Engineer: The target is a DUF6970 domain-containing protein: MLLLILQSQSCNKERPVRVPGCIQDKIEAIQQFPKYNPPATVRRYLYRNNYVYLFSSDCCDQFNYVYDKNCAIICAPSGGISGKGDGRCSNFFTVATEETLIWQDTR

The starting nanobody is: QVQLVESGGGVVQPGRSLRLSCAASGFTFIIIQMGWYRQAPGKQRELVASINSGDGRINYADSVKGRFTISRDNSKNTMYLQMNSLKPEDTAVYYCATLVPSGPGISAYWGQGTQVTVSS

Modelled complex:
């Protein structure tokens, strides 16, 4: 069994709010690669009584997915060729509340 | 399951060339960002080269510019690193990696590595 030792560098990455571990893992994966254009963001919302996490995508008509606290995909409320997401939550930005910037890539 | 398999490493003399390949499988969509990283004994892993198939962005570490060339064959889901004018300082385990920023989720995938040794 090959043990891939990901050096969890104690680079002082500020986390302004507490996030689920799997959401933090996705942020760290983004940081291991060249930065997005436009720069990546993660925003938390209250949606249907649950906190959910919207990840912005890299260029080129990709969906911006919303994940639950267990990192299951809920929907893409924006992005794609039309900019209107995947059609599974067209009212997301109307009904979601408590928008909070969790993280922004400032590299 | 997503798999990345590197090949092409070996032992060569300074000034010679090697070509690394990274074959990706288990994806049902186009990989947007792929890269080569390397780690020498006692050093941190560093980006060597990357390619983004979405907008064509290519990045190289300063230490390899002009000597290494990254390329991609989209029909085979395979990425290459042509390494020319190799130096002892290029000795490292080379890893291919990909970030899949959409589809089933954002995840980084890493190969198991291929050793490149440049010595007299």
């Amino acid at each position: 069994m090959l043990l891939l030792i990901l050096q969890s560098q104690s680079c002082n990455k500020e986390r302004p709010v507490r996030v689920p571990g799997c959401i933090q893992d996705k942020i760290e994966a983004i940081q291991q690669f060249p930065k997005y254009n436009p720069p990546a963001t993660v925003r938390r919302y209250l949606y249907r009584n649950n906190y959910v996490y919207l990840f912005s995508s890299d260029c080129c008509d990709q969906f911006n997915y919303v994940y639950d606290k267990n990192c299951a995909i809920i929907c893409a409320p924006s992005g794609g060729i039309s900019g209107k997401g995947d059609g599974r939550c067209s009212n997301f930005f109307t009904v979601a509340t408590e928008e909070t910037l969790i993280w922004q890539d400032t590299r | 399951q997503v798999q990345l398999v590197e090949s092409g490493g070996g032992v060569v003399q300074p000034g010679r060339s090697l070509r690394l390949s990274c074959a990706a499988s288990g994806f049902t969509f186009i990989i947007i960002q792929m890269g080569w990283y390397r780690q020498a004994p006692g050093k941190q892993r560093e980006l060597v080269a990357s390619i983004n198939s979405g907008d064509g962005r290519i990045n190289y570490a300063d230490s390899v510019k002009g000597r290494f060339t990254i390329s991609r064959d989209n029909s085979k889901n395979t990425m290459y690193l042509q390494m020319n004018s190799l130096k002892p300082e290029d000795t490292a385990v080379y890893y291919c990696a990909t970030l899949v920023p959409s589809g089933p989720g954002i995840s980084a995938y890493w190969g198991q590595g291929t050793q490149v040794t440049v010595s007299s």

How does it sit?

Analyst: Numbering sequentially along each chain, binder Gln33, Ala97, Leu99 and Ala108 gather around target Phe33. In CDR2, Asn52 and Arg57 engage target Asp58, while CDR3's Ile106 lies against the target helix at Lys26 and Ile30. All structures and outcomes here are computed predictions, not measurements.

Engineer: What does Pro101Asn/Ile106Ala do in CDR3?

Analyst: The pair is predicted to strengthen binding and becomes the template, the design that further mutants build on. Ala106 gives up the helix contacts, but Asn101 hydrogen-bonds to the target's Phe63 backbone and rests against its Tyr65. Unlike proline, asparagine can donate hydrogen bonds, which may help, though neither replacement is tested alone.

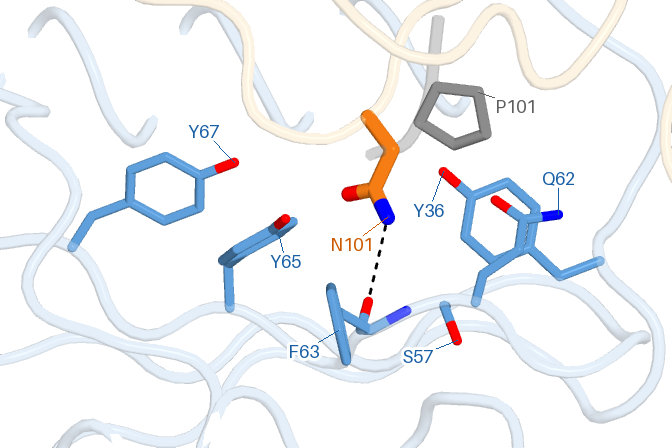
Pro101Asn near target Phe63 and Tyr65, with the old side chain gray, the new one orange and target residues blue. Throughout, dashed lines are the polar contacts of just the one model drawn; the text goes by what most predictions agree on, which may be fewer bonds.

Engineer: And Arg57Lys in CDR2?

Analyst: It is predicted to weaken binding. The salt bridge to target Asp58 disappears although the charge is kept, suggesting that arginine's reach and forked tip matter.

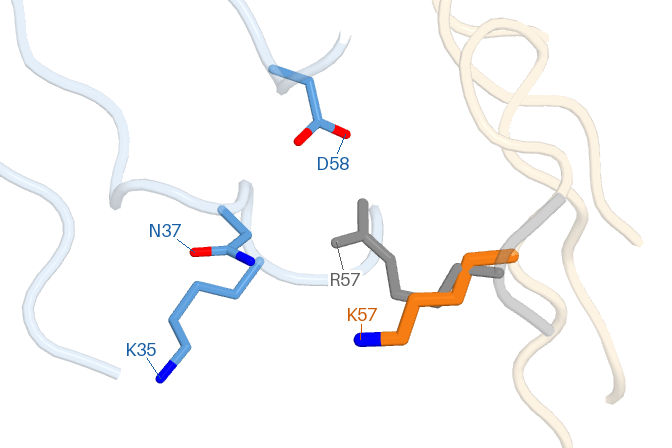
Arg57Lys with target Lys35, Asn37 and Asp58.

Engineer: What about Gly54Trp in the same loop?

Analyst: The prediction is severely damaging. Glycine only grazes target Cys60, whereas tryptophan meets both Cys60 and Gln62. However, binder Gln33 loses target Asp58 and binder Leu99 loses target Tyr36, so the bulk may unsettle the surrounding interface.

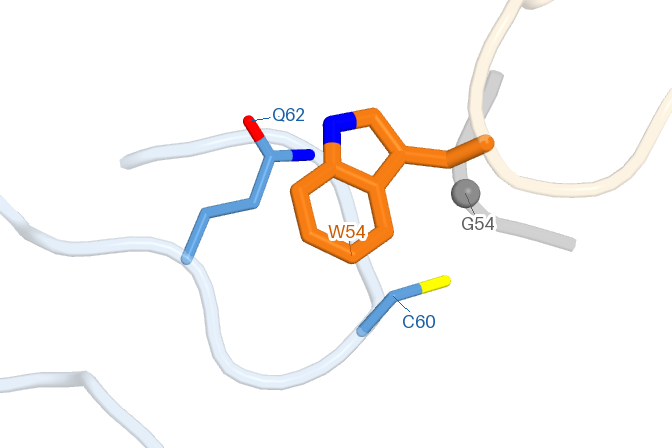
Gly54Trp beside target Cys60 and Gln62.

Engineer: How does Gly54Val/Gly103Trp fare?

Analyst: Predicted binding weakens. Valine touches target Cys60 and Gln62, and CDR3's residue 103 keeps its backbone bond to target Lys26, but binder Gln33 again loses target Asp58. Crowding at 54 could explain both mutants, though Trp103 may contribute.

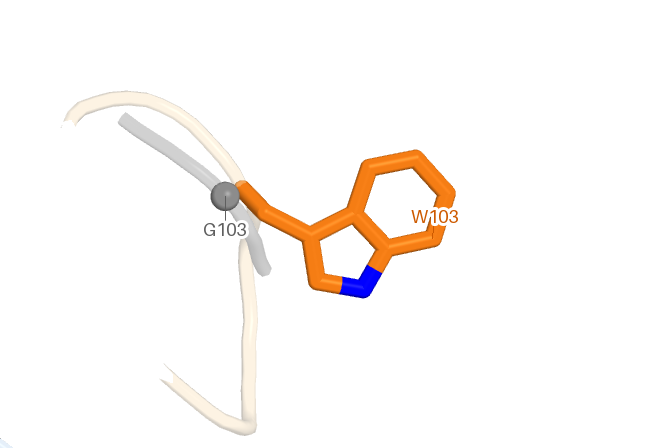
Gly103Trp, with no target residue near enough to draw.

Engineer: And Ser102Ile in CDR3?

Analyst: It is predicted to be damaging. Isoleucine keeps target Tyr65 and adds Ile73, while binder Trp110 stops resting against target Gln32. A bulky side chain may fit poorly here despite the added hydrophobic contact.

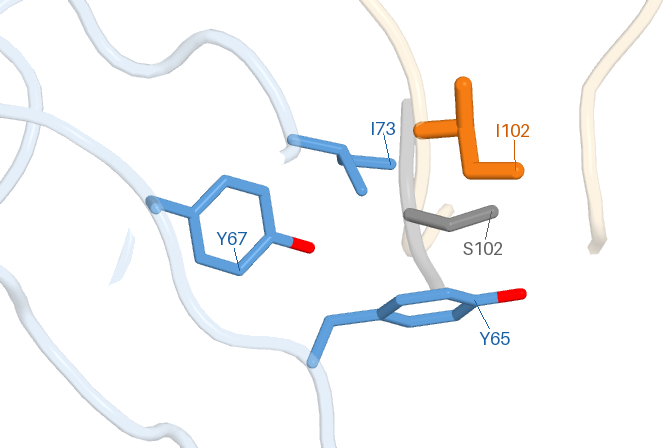
Ser102Ile with target Tyr65, Tyr67 and Ile73.

Engineer: What happens with Asn59Trp/Asn101Leu?

Analyst: Binding is predicted to weaken sharply. CDR2's residue 59 still meets target Pro34. Leu101 stays against target Tyr65, but its hydrocarbon side chain cannot hydrogen-bond to the Phe63 backbone, a plausible cost that this pair doesn't isolate.

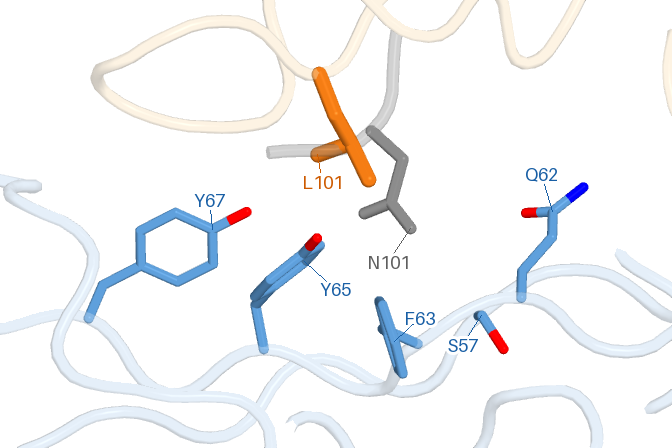
Asn101Leu near target Phe63 and Tyr65.

Engineer: And Leu99Asp in CDR3?

Analyst: It is predicted to be highly damaging. Leucine nestles among target Ala29, Ile30, Phe33 and Tyr36, whereas the mutant cannot be placed reliably. Burying a charge in that hydrophobic patch is probably costly.

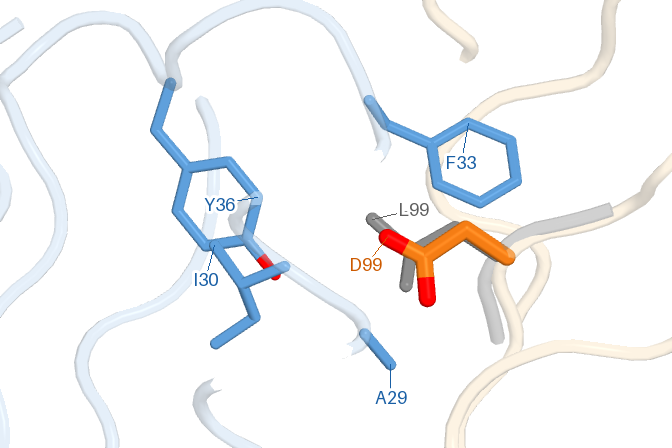
Leu99Asp overlaid on the template's pose, with target Ala29, Ile30, Phe33 and Tyr36.

Engineer: What about Ile32Tyr/Ser107Lys?

Analyst: Together they greatly weaken predicted binding. In CDR1, tyrosine only skims the target, much like isoleucine. In CDR3, Ser107's hydrogen bond to target Lys26 is lost, and the incoming lysine may be repelled there. Either replacement could be responsible.

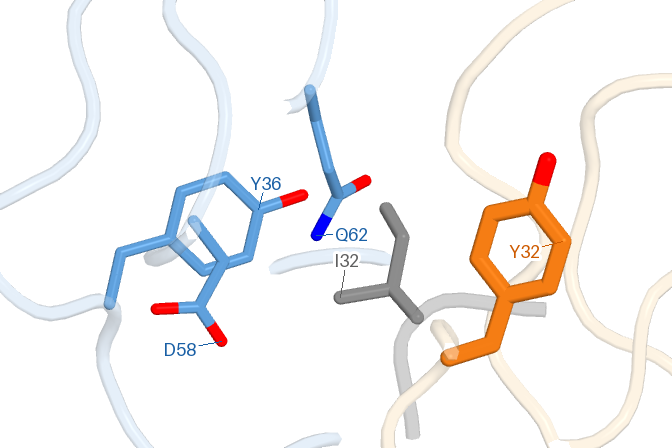
Ile32Tyr with target Tyr36, Asp58 and Gln62.

Engineer: How does Asn52Ser fare in CDR2?

Analyst: It is predicted to be advantageous and joins the template. Serine keeps the hydrogen bond to target Asp58, and binder Ser102 now reaches target Ile73. The shorter donor may fit more easily, though the contacts don't settle why.

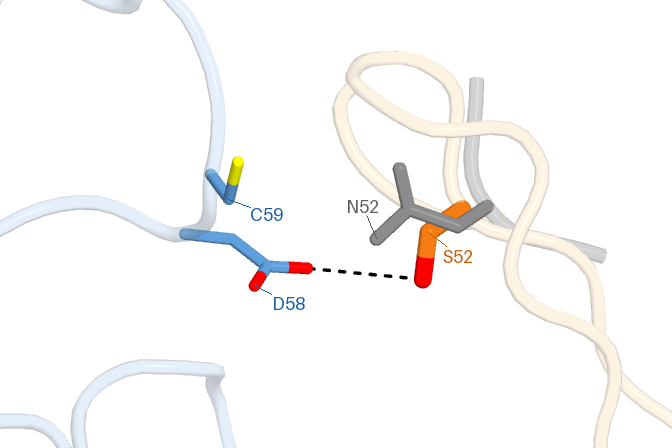
Asn52Ser beside target Asp58 and Cys59.

Engineer: And Thr98Asp in CDR3?

Analyst: That is predicted to be very damaging. Threonine merely brushes target Phe33, yet the mutant has no dependable docking arrangement. Perhaps threonine supports the loop's shape.

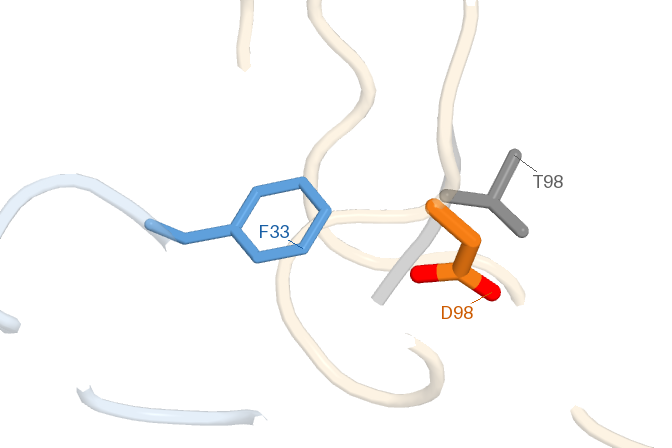
Thr98Asp overlaid on the template's pose, near target Phe33.

Engineer: What does Ser52Phe/Leu99Phe do?

Analyst: It is predicted to weaken binding substantially. Phe99 touches the same four target residues as leucine. Phe52 lies against target Pro34 and Asp58, but Asp58 loses its hydrogen bonds from binder positions 52 and 33, and the binder's negative Asp55 comes close. That leaves the carboxylate worse served, although crowding at 99 may also count.

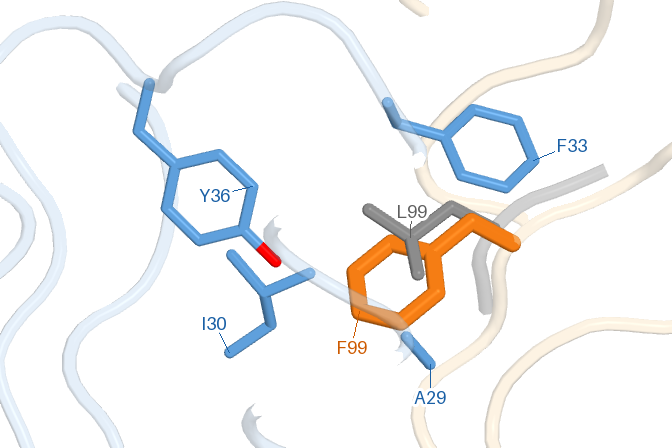
Leu99Phe among target Ala29, Ile30, Phe33 and Tyr36.

Engineer: And Asn101Pro/Ser102Phe?

Analyst: The pair is predicted to be severely damaging. The template's contacts with target Phe63, Tyr65, Tyr67 and Ile73 give way to an uncertain placement. Proline's lack of donors and phenylalanine's bulk are both possible causes.

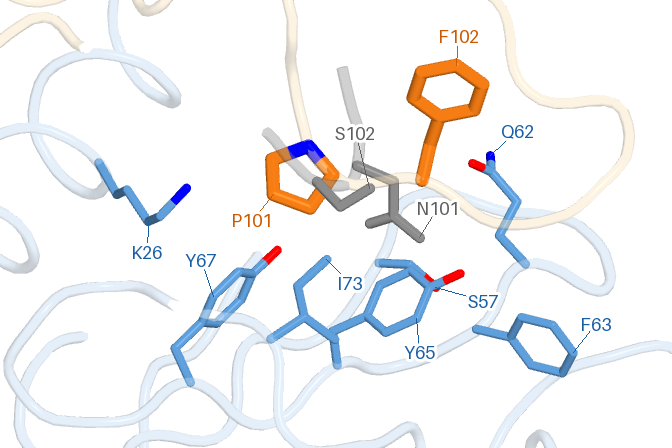
Asn101Pro/Ser102Phe near target Phe63, Tyr65, Tyr67 and Ile73.

Engineer: What about Ser102Gly?

Analyst: Predicted binding strengthens greatly, making this the template. Serine's packing against target Tyr65 and Ile73 goes, and glycine takes over from Asn101 a backbone hydrogen bond to target Tyr67. Binder Gly105 also bonds to target Lys26, and binder Ala108 meets target Ala29. Glycine's flexibility may let the loop settle better.

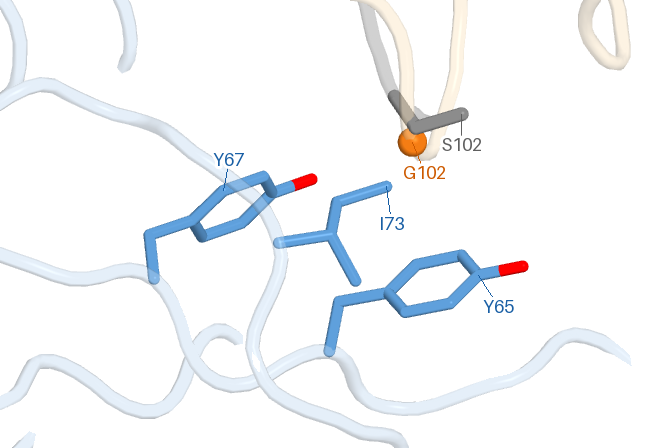
Ser102Gly with target Tyr65, Tyr67 and Ile73.

Engineer: How does Ile32Leu/Asn101Pro compare?

Analyst: It is predicted to weaken binding markedly. Leu32 adds contact with target Asp58. Pro101 takes the bond to target Tyr67 from Gly102 but loses target Phe63 and Tyr65. This again points to Asn101's value, without isolating it.

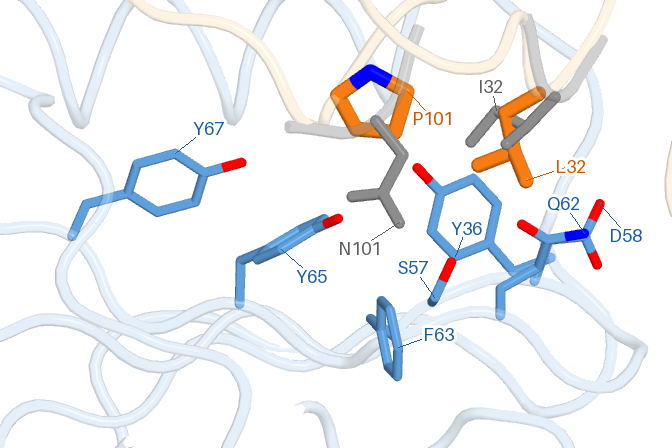
Ile32Leu/Asn101Pro near target Tyr36, Asp58, Phe63 and Tyr67.

Engineer: And Ser107Tyr?

Analyst: The prediction is strongly damaging. Serine hydrogen-bonds to target Lys26, while the mutant yields no trustworthy complex. A ring may be too large beside the helix.

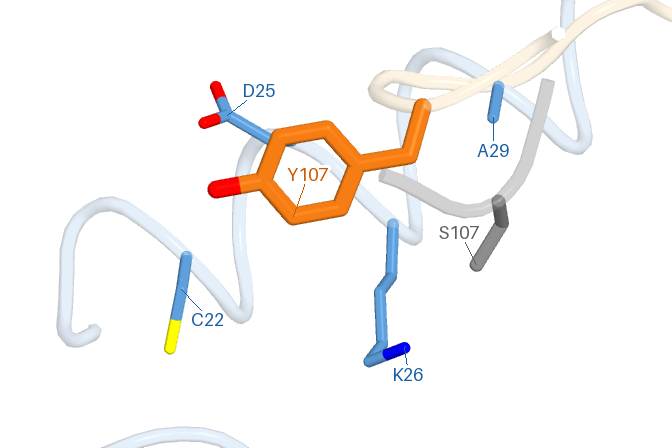
Ser107Tyr overlaid on the template's pose, near target Asp25, Lys26 and Ala29.

Engineer: What does Ile30Asn do in CDR1?

Analyst: It is predicted to be tolerated, with little change, so the template keeps isoleucine. A glancing contact with target Gln62 becomes a hydrogen bond, which may only repay the cost of displacing water.

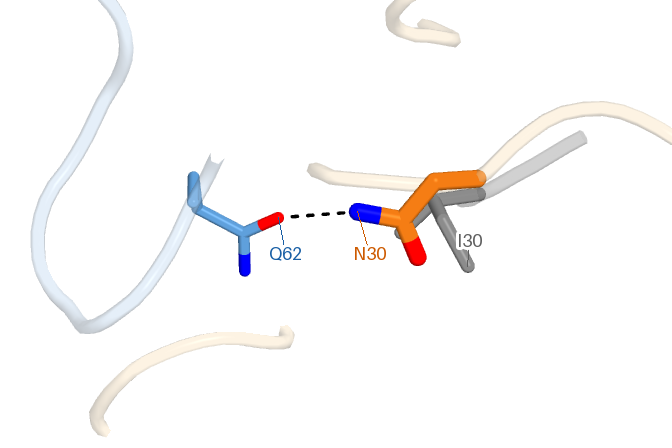
Ile30Asn beside target Gln62.

Engineer: And Thr98Ile?

Analyst: Binding is predicted to weaken drastically. The mutant's placement is unreliable, which threonine's faint contact with target Phe33 doesn't explain. Since aspartate also fares badly, both threonine's shape and its hydroxyl may matter.

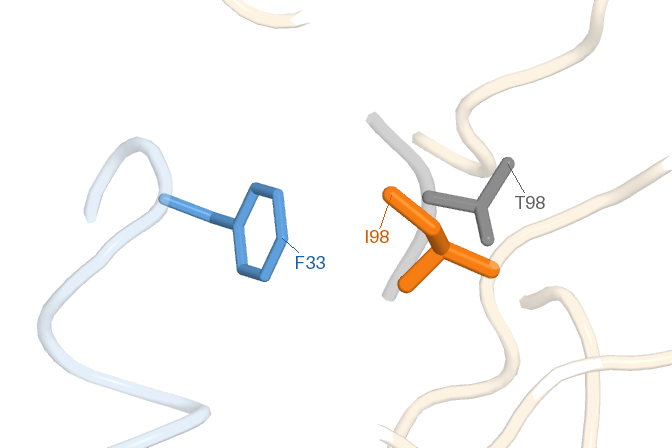
Thr98Ile near target Phe33.

Engineer: What about Asn59Trp/Thr98Glu?

Analyst: This is predicted to be highly damaging. Asn59 rests against target Pro34 in the template, but no credible arrangement emerges for the mutant. Losing Thr98 could suffice, though Trp59 may share the blame.

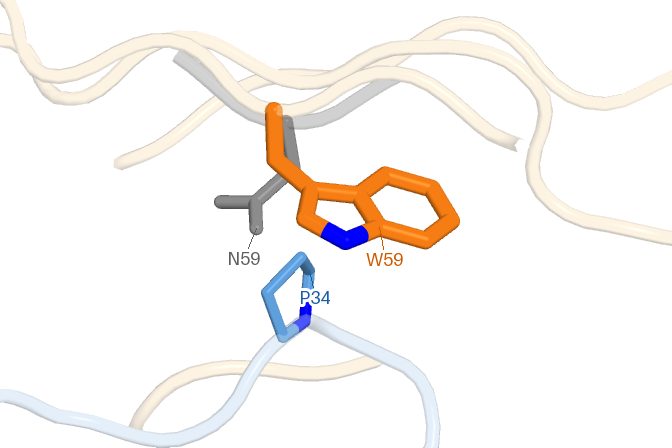
Asn59Trp overlaid on the template's pose, beside target Pro34.

Engineer: Which design ranks highest?

Analyst: Asn52Ser/Pro101Asn/Ser102Gly/Ile106Ala, predicted to bind far more strongly than the start: QVQLVESGGGVVQPGRSLRLSCAASGFTFIIIQMGWYRQAPGKQRELVASISSGDGRINYADSVKGRFTISRDNSKNTMYLQMNSLKPEDTAVYYCATLVNGGPGASAYWGQGTQVTVSS

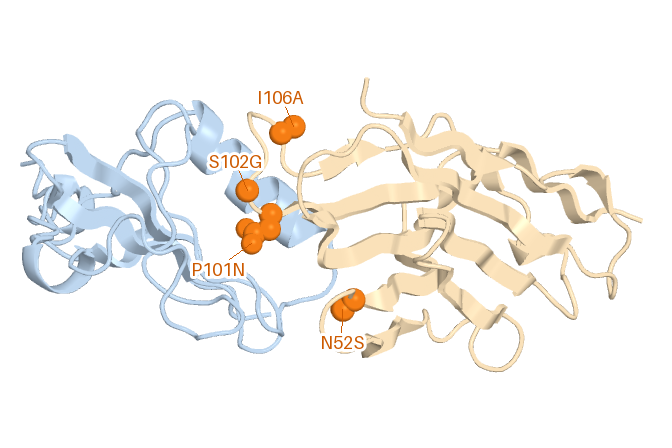
The final complex, with the target pale blue, the binder pale orange and the replaced side chains as orange spheres.

Engineer: What does this target want from a binder?

Analyst: The predictions favor a hydrophobic center with well-fitted polar partners around it. Binder Leu99 fills the patch formed by target Ala29, Ile30, Phe33 and Tyr36, while binder Leu47, Ser50 and Asn59 surround target Pro34. Target Asp58 is best served by binder Arg57 and Gln33, with a small serine nearby at 52.

In CDR3, they favor threonine at 98, asparagine at 101 for the target's Phe63 backbone, and glycine at 102 for a backbone bond to target Tyr67. Binder Ser107 and the backbones of Gly103 and Gly105 hold target Lys26.

They disfavor negative charge at binder position 99, lysine at 57, and bulk at 54, 102 or 107. Extra contacts alone are a poor guide, since larger side chains can touch more of the target while weakening predicted binding.